Researcher: A tyrosine on a helix, right beside an arginine, is the most distinctive residue of this site. The target is an XRE-family helix-turn-helix DNA-binding transcriptional regulator from Lachnospira, possibly just one domain of it. The binder is an antibody Fv, numbered sequentially along each chain.

The target sequence is: MNQQIGKRIKQLRTEKDLSREDLALKIGISTAQLYRIETKGANFSTETLIELCKYFNVDSNYILDGVITDYFIKNKIKDIINDWI

The starting design is: VH: DVQLQESGPSLVKPSQTLSLTCSVTGDSITNDLWSWIRKFPGNRLEYMGYVLSDGDIYYNPSLKSRISITRDTSKNQYYLDLNSVTTEDTATYYCANDDFEYWGQGTLVTVSA VL: DIVLTQSPATLSVTPGNSVSLSCRASQSVDQYLHWYQQKSHESPRLLIKYVYELQSGIPSRFSGSGSGTDFTLSINSVETEDFGMYFCQQTESDVSTFGGGTKLEIK

This is the structural model for those sequences.
């Protein structure tokens, strides 16, 4: 379960061409901790979740469950709506 | 089963470079974060640095001018070089994986004239 | 650097009694706090990670508590195999640091 969360975080980061160092600085955790979150499904705080949502302009439903919401679509990926129909 | 073993000299003279090898078996060094830690006389532990699965490296700032961590994925080994050592670098040196589930046995390195 | 202060430095206990070991951080480490046991001439052994997560193979008499800056390792009904050094570690920052250790010894 947590490994799927980590994969989505890594995907969001790599889609923006961000290094782990850059993202870790923005969300207020160590680079090694971001590595653990992305690759090993390590736990993270509510504050870290909030910072991820703010930085990537996504809601927590996407990060935690992989649920693509209207909020996610409006802000990030319009083509996904067309594929669902 | 993952096993780690440190190897290198047990005695190094001041101003020389301390060089250690960590040999890893049971997993590829490209699959984890690999660390160097040392324990000084008096039981103080110091985290020295790490190499990530993708090859990115981190050094403790207190050591940054003197430390180098490298790896050879074909030999499944990673290495510590510590330049310009003094007697204050006398310690037991450990290699370990990310969450310290697996540690090497430790190797005592004495820096003495 | 985040300083971890462990207390007491030495704790003498009769087997069968319970003990608590303290680790205090100079600033919040959130829940990125881990506990290790090290016996003489052995490598450190991970007991608990992320404050509460008891590792596989570690007896249930070990437990962790705390948050932020104040953390406790508890050993319920100490056994003779539990004597040795105990270290806390924070991984909140890229400069991971360890506490100075608590020596648990037989009374």
């Amino acid at each position: 379960m947590n490994q799927q969360i980590g994969k989505r975080i890594k995907q969001l980061r790599t889609e923006k061409d961000l290094s782990r160092e850059d993202l870790a600085l923005k969300i207020g955790i160590s680079t090694a901790q971001l590595y653990r979150i992305e690759t090993k499904g390590a736990n993270f705080s509510t504050e870290t979740l909030i910072e991820l949502c703010k930085y990537f302009n996504v809601d927590s439903n996407y990060i935690l469950d992989g649920v693509i919401t209207d909020y996610f679509i409006k802000n990030k990926i319009k083509d996904i709506i067309n594929d669902w129909i | 089963d993952v096993q780690l073993q440190e190897s290198g000299p047990s005695l190094v003279k001041p101003s020389q470079t301390l060089s250690l090898t960590c040999s890893v078996t049971g997993d590829s060094i490209t699959n984890d974060l690999w660390s160097w830690i040392r324990k000084f006389p008096g039981n103080r532990l110091e985290y020295m640095g790490y190499v990530l699965s993708d090859g990115d490296i981190y050094y403790n700032p207190s050591l940054k001018s003197r430390i180098s961590i490298t790896r050879d994925t074909s030999k499944n080994q990673y290495y510590l070089d510590l330049n310009s050592v003094t007697t204050e670098d006398t310690a037991t040196y450990y290699c370990a994986n990310d969450d310290f589930e697996y540690w090497g046995q430790g190797t005592l390195v004495t820096v003495s004239a | 650097d985040i300083v971890l202060t462990q207390s007491p430095a030495t704790l003498s206990v009769t087997p069968g009694n319970s003990v608590s070991l303290s680790c205090r951080a100079s600033q919040s480490v959130d829940q990125y706090l881990h506990w290790y046991q090290q016996k003489s001439h052995e490598s450190p052994r991970l007991l608990i990670k992320y404050v509460y997560e008891l590792q596989s193979g570690i007896p249930s008499r070990f437990s962790g508590s705390g948050s932020g800056t104040d953390f406790t390792l508890s050993i319920n009904s100490v056994e003779t195999e539990d004597f040795g050094m105990y270290f806390c570690q924070q991984t909140e920052s890229d400069v991971s640091t360890f506490g100075g250790g608590t020596k648990l010894e037989i009374k």

Modeller: The structures are predictions, and every change in binding is computed from them rather than measured. Each mutant is compared with the baseline, meaning the best design so far. The starting design has no reliable placement on the target.

Researcher: What is the expected effect of VL aspartate 94 to leucine, in CDR-L3?

Modeller: It is expected to diminish binding, so aspartate stays. Leucine replaces a charged hydrogen-bond acceptor with a hydrocarbon branch, but neither version is placed well enough to tie the loss to a contact.

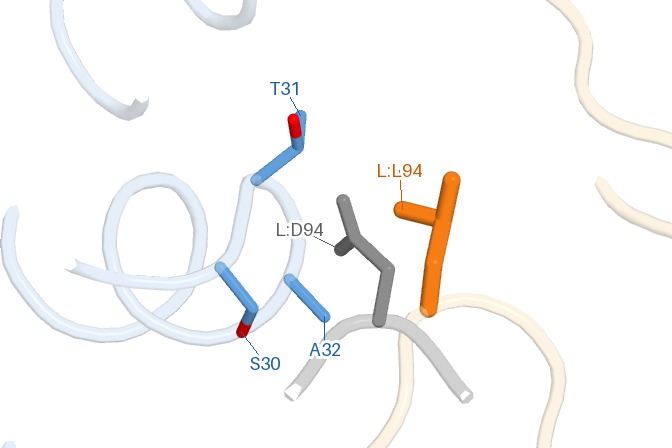
VL aspartate 94 to leucine, with the old side chain gray, the new one orange, and target Ser30, Thr31 and Ala32 blue. Here and below, any dashes link polar atoms that lie close in one sampled model; a bond that most other predictions lack is treated as absent in the text.

Researcher: Does VL tyrosine 32 to histidine, in CDR-L1, make the binder stickier?

Modeller: No, it is predicted to be less sticky, and the baseline stands. Histidine offers a smaller, more polar ring. With the docking uncertain before and after, I cannot say which difference matters.

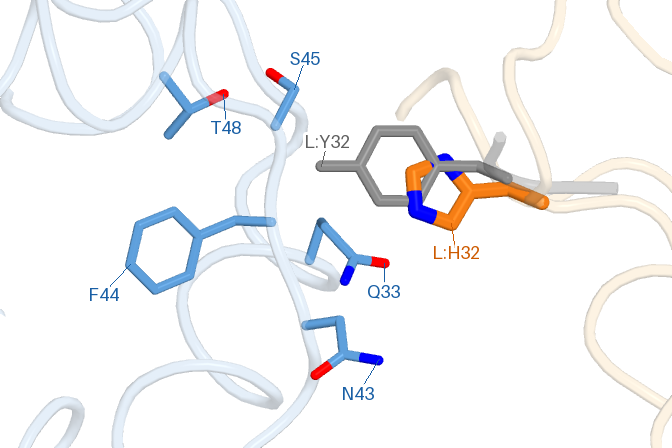
VL tyrosine 32 to histidine, with target Gln33, Phe44, Ser45 and Thr48.

Researcher: Does VL glutamate 92 to aspartate, in CDR-L3, reduce affinity?

Modeller: No, predicted affinity seems steady, and glutamate remains. The mutation keeps the negative charge and shortens its reach by one carbon. That suggests the acid's length matters little here, though there is no dependable pose to check.

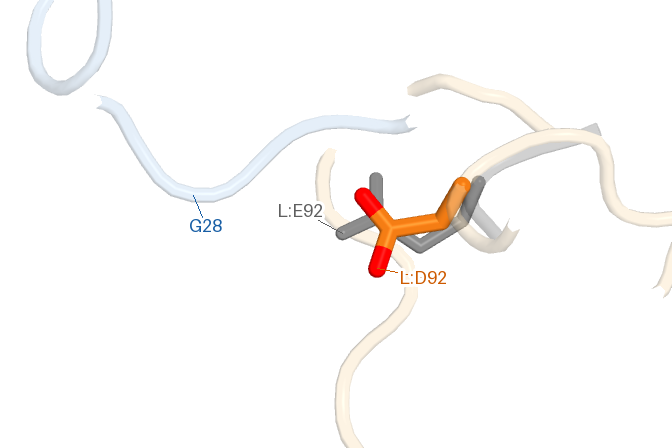
VL glutamate 92 to aspartate, with target Gly28.

Researcher: Is VL tyrosine 32 to asparagine likely to strengthen binding?

Modeller: No, the prediction is that it probably weakens it, so tyrosine stays. Like histidine, asparagine can form hydrogen bonds but offers less surface. The large ring may be useful, although the binder's position is still unresolved.

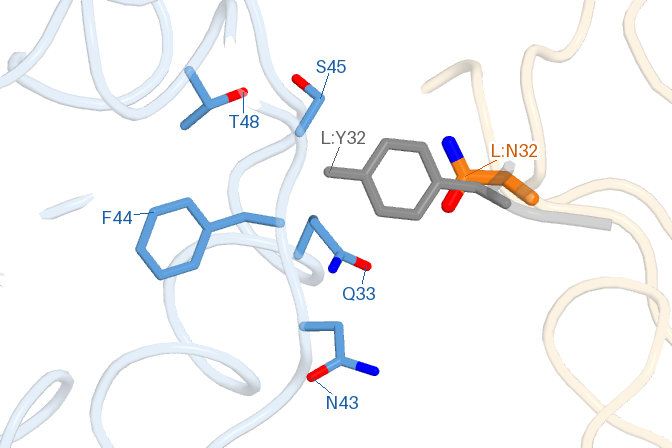
VL tyrosine 32 to asparagine, with target Gln33, Phe44, Ser45 and Thr48.

Researcher: Does VH serine 53 to glycine, in CDR-H2, loosen the hold on the target?

Modeller: No, the modelled hold becomes firmer, and this mutant becomes the baseline. The binder now has a credible pose, in which the backbone of VH Gly53 hydrogen-bonds to Tyr35, that helical tyrosine of the target. Glycine allows backbone angles that other residues find costly, so it may let the loop turn to meet the tyrosine.

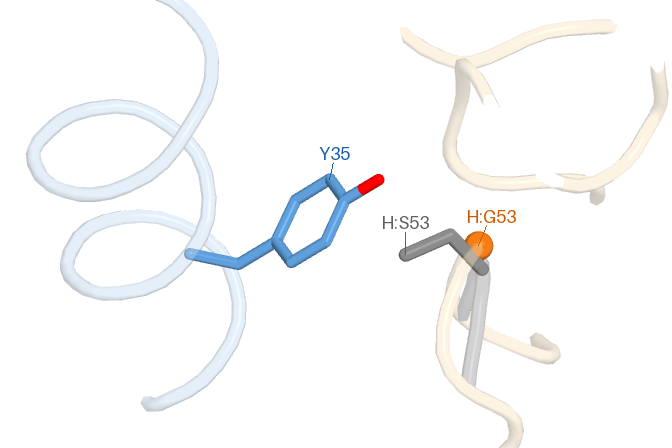
VH serine 53 to glycine, with target Tyr35.

Researcher: What should I expect from VH aspartate 56 to tyrosine, in the same loop?

Modeller: It is expected to enhance binding, and it joins VH Gly53 in the baseline. The aspartate forms a salt bridge with target Arg20, whereas the tyrosine rests against target Glu21 and Thr31. A salt bridge must pay for stripping water from its charges, so a broad ring lying on these helical residues may be worth more. Removing an acid near target Glu21 could also help.

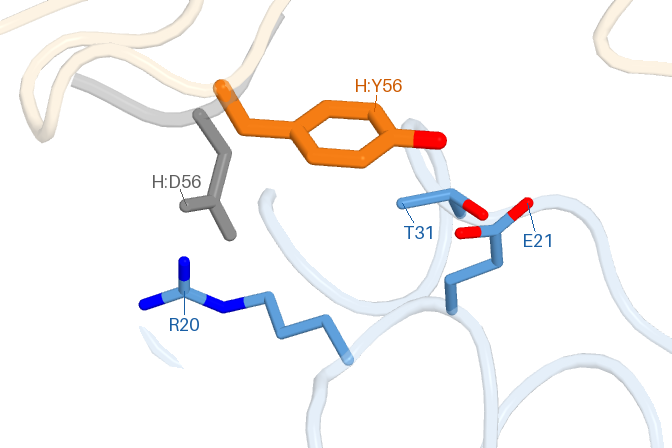
VH aspartate 56 to tyrosine, with target Arg20, Glu21 and Thr31.

Researcher: Is the binder stickier with VL threonine 91 to serine, in CDR-L3?

Modeller: No, it is predicted to be about equally sticky, so threonine is retained. Threonine only grazes target Ser30, Gln33 and Arg36, and serine still brushes Ser30 and Arg36. Both carry a hydroxyl, and threonine's extra methyl apparently adds little.

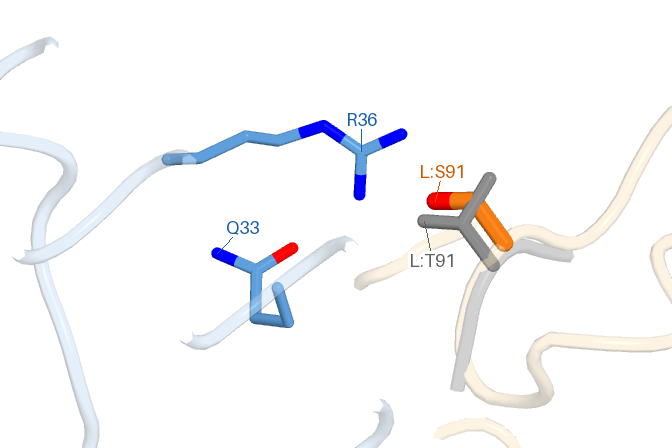
VL threonine 91 to serine, with target Gln33 and Arg36.

Researcher: Does VH leucine 52 to glutamate, in CDR-H2, lower affinity?

Modeller: Yes, predicted affinity seems to fall sharply, and the mutation is dropped. Leucine lies against target Tyr35, while the glutamate mutant cannot be placed with confidence. The likely reason is that an aromatic ring suits a hydrocarbon neighbour and gives a carboxylate little in return for its lost water.

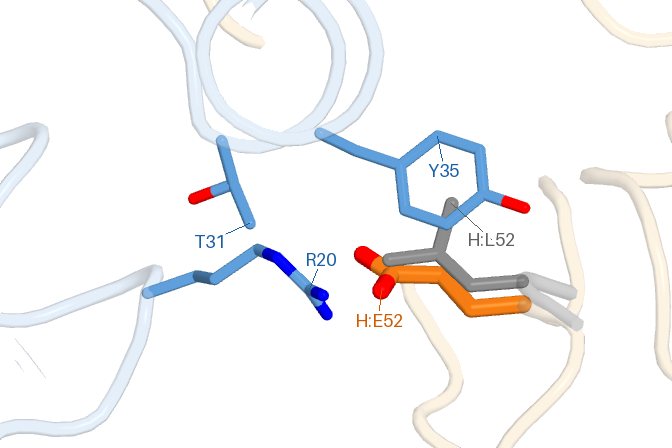
VH leucine 52 to glutamate, laid onto the earlier design's pose, with target Arg20, Thr31 and Tyr35.

Researcher: Is VL aspartate 94 to phenylalanine likely to strengthen binding?

Modeller: No, it is predicted to weaken it greatly, so aspartate stays. In the baseline, VL Asp94 sits against target Ser30 and Thr31, hydrogen-bonding to the backbone of Thr31 and Ala32 and to the Thr31 side chain. With phenylalanine, the pose becomes unreliable. The target passes from loop to helix here, and the free backbone NH groups at a helix start typically welcome a carboxylate. Neither phenylalanine nor leucine can replace those bonds, which may explain both results.

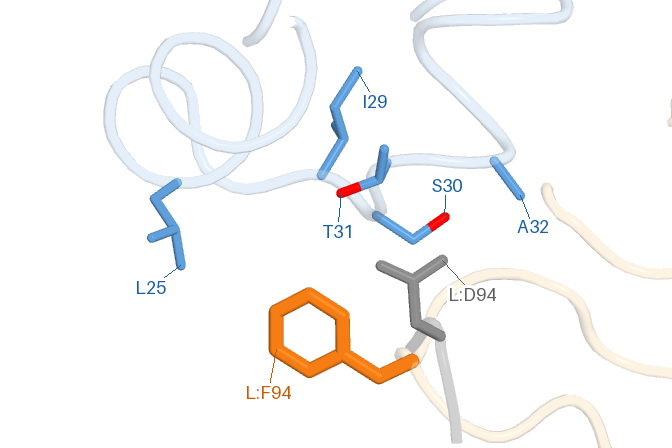
VL aspartate 94 to phenylalanine, with target Ile29, Ser30, Thr31 and Ala32.

Researcher: On the present baseline, does VL tyrosine 32 to asparagine reduce the hold?

Modeller: No, the computed hold is essentially unaffected, and tyrosine is kept. The ring leans on target Gln33, which asparagine scarcely reaches. Elsewhere, VH Asp98 gains packing against target Lys40 and VL Glu92 gains a backbone hydrogen bond to target Ser30, while VL Asp94 loses its bond to the side chain of target Thr31. These shifts may cancel out. The same mutation is unfavorable in the starting design, so its cost seems to depend on the surrounding sequence.

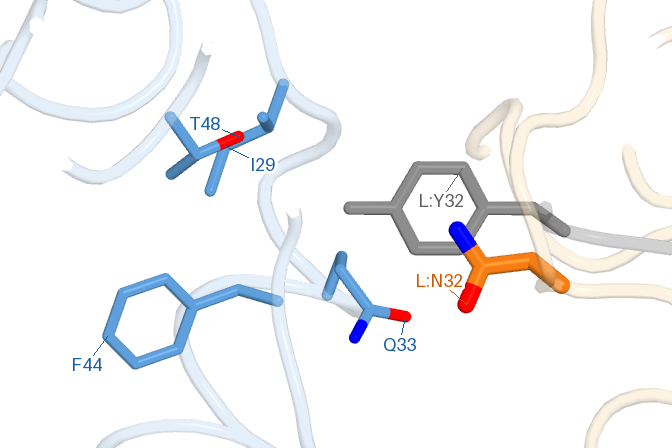
VL tyrosine 32 to asparagine, with target Ile29, Gln33, Phe44 and Thr48.

Researcher: What is the expected effect of VL glutamine 31 to arginine, in CDR-L1?

Modeller: It is expected to have no real effect, and the baseline stands. Glutamine skims the target loop at Asn43, Phe44 and Ser45, and arginine skims only Asn43. The added positive charge finds no acidic partner, which probably leaves it little to contribute.

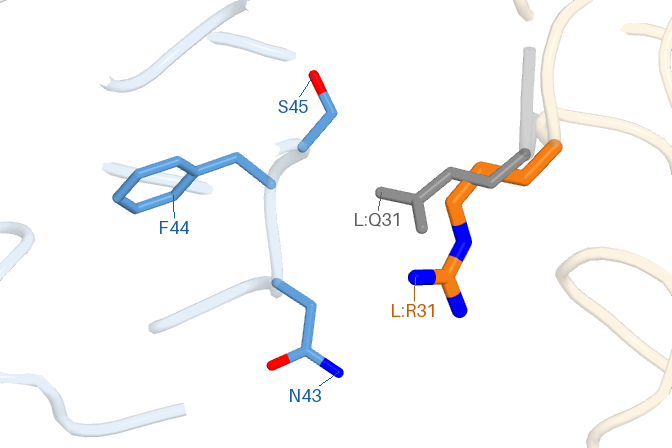
VL glutamine 31 to arginine, with target Asn43, Phe44 and Ser45.

Researcher: Does VL glutamate 92 to isoleucine make the binder stickier?

Modeller: Yes, it is predicted to be much stickier, and the mutation is carried forward. Glutamate hardly meets target Gly28 and Ser30. Isoleucine nestles against target Ile29, and its backbone hydrogen-bonds to that of Ser30. CDR-L1 also engages: VL Asp30 gains a hydrogen bond to target Ser45, VL Gln31 settles against that serine, and VL Tyr32 reaches target Ile29. I infer that a hydrophobic match with Ile29 seats the neighbouring binder loop more closely as well.

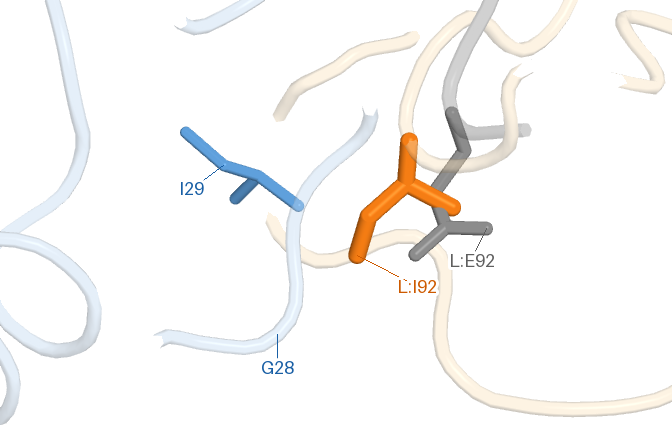
VL glutamate 92 to isoleucine, with target Gly28 and Ile29.

Researcher: With that isoleucine in place, does VL tyrosine 32 to histidine reduce affinity?

Modeller: Yes, modelled affinity seems to decrease, so tyrosine stays. It now contacts target Ile29, Gln33 and Phe44, and hydrogen-bonds to Thr48 and the backbone of Ser45. Histidine keeps only the packing with Gln33. VL Asp30 also loses its bond to target Ser45, VL Gln31 its packing there, and VL Tyr50 its bond to target Gln33. Histidine is probably too short to span this patch as tyrosine's ring and hydroxyl do.

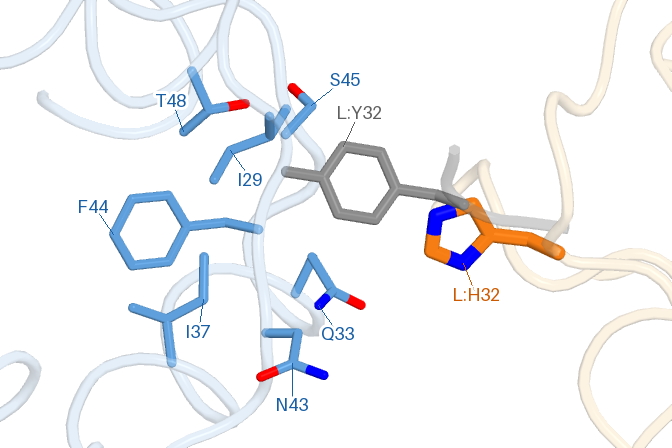
VL tyrosine 32 to histidine, with target Ile29, Gln33, Phe44, Ser45 and Thr48.

Researcher: Is VL serine 93 to valine, in CDR-L3, likely to strengthen binding?

Modeller: No, by the prediction it is probably neutral, and serine remains. Either residue makes only glancing contact with target Ser30. VL Ile92 loses its packing against target Ile29 without evident cost. The contacts do not explain that, and it cautions against crediting this packing alone for isoleucine's benefit.

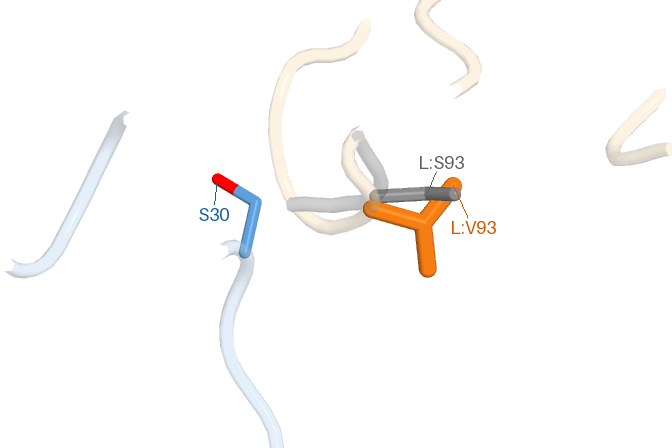
VL serine 93 to valine, with target Ser30.

Researcher: Does VL isoleucine 92 to aspartate reduce how well the binder holds on?

Modeller: Yes, the predicted hold is greatly reduced, so isoleucine is kept. Aspartate gives up the packing with target Ile29 and the backbone bond to Ser30, which it merely brushes. The CDR-L1 gains at target Ser45 and Ile29 disappear too. Glutamate and aspartate fare alike in the starting design and both trail isoleucine, suggesting that an acid of either length suits this spot poorly.

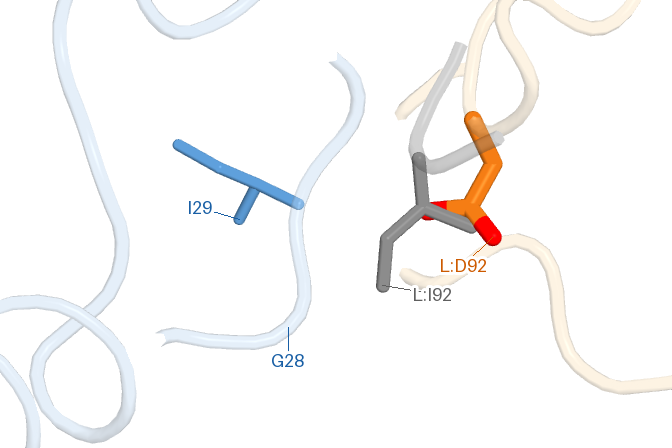
VL isoleucine 92 to aspartate, with target Gly28 and Ile29.

Researcher: Which design is best overall?

Modeller: The one combining VH serine 53 to glycine, VH aspartate 56 to tyrosine and VL glutamate 92 to isoleucine. It is predicted to bind far better than the start, with moderate confidence in its interface.

Its sequence is: VH: DVQLQESGPSLVKPSQTLSLTCSVTGDSITNDLWSWIRKFPGNRLEYMGYVLGDGYIYYNPSLKSRISITRDTSKNQYYLDLNSVTTEDTATYYCANDDFEYWGQGTLVTVSA VL: DIVLTQSPATLSVTPGNSVSLSCRASQSVDQYLHWYQQKSHESPRLLIKYVYELQSGIPSRFSGSGSGTDFTLSINSVETEDFGMYFCQQTISDVSTFGGGTKLEIK

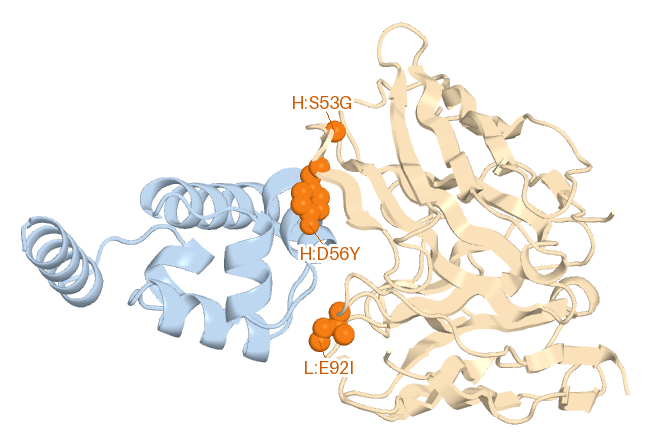
The whole final complex, with the target pale blue, the binder pale orange, and side chains that differ from the start as orange spheres.

Researcher: What does this target want from a binder?

Modeller: In VL, the predictions favor hydrophobic Ile92 beside target Ile29, Asp94 accepting hydrogen bonds at target Thr31 and Ala32, and Tyr32 stretching from target Ile29 to Thr48. In VH, they favor nonpolar Leu52 and flexible Gly53 at target Tyr35, with aromatic Tyr56 against target Thr31.

The final model also pairs acids with the target's bases: VH Asp54 with Arg20, VH Asp98 with Arg36 and Lys40, and VH Asp32 and Asp99 with Lys40. No mutant tests those acids directly, and the mutations at VL 31, 91 and 93 make little difference.

The predictions argue against an acid at VL 92, glutamate at VH 52, a bulky hydrophobic residue at VL 94 and histidine at VL 32. They favor placing carboxylates where the target offers a positive charge or backbone NH groups, and nonpolar surface against its Ile29 and Tyr35.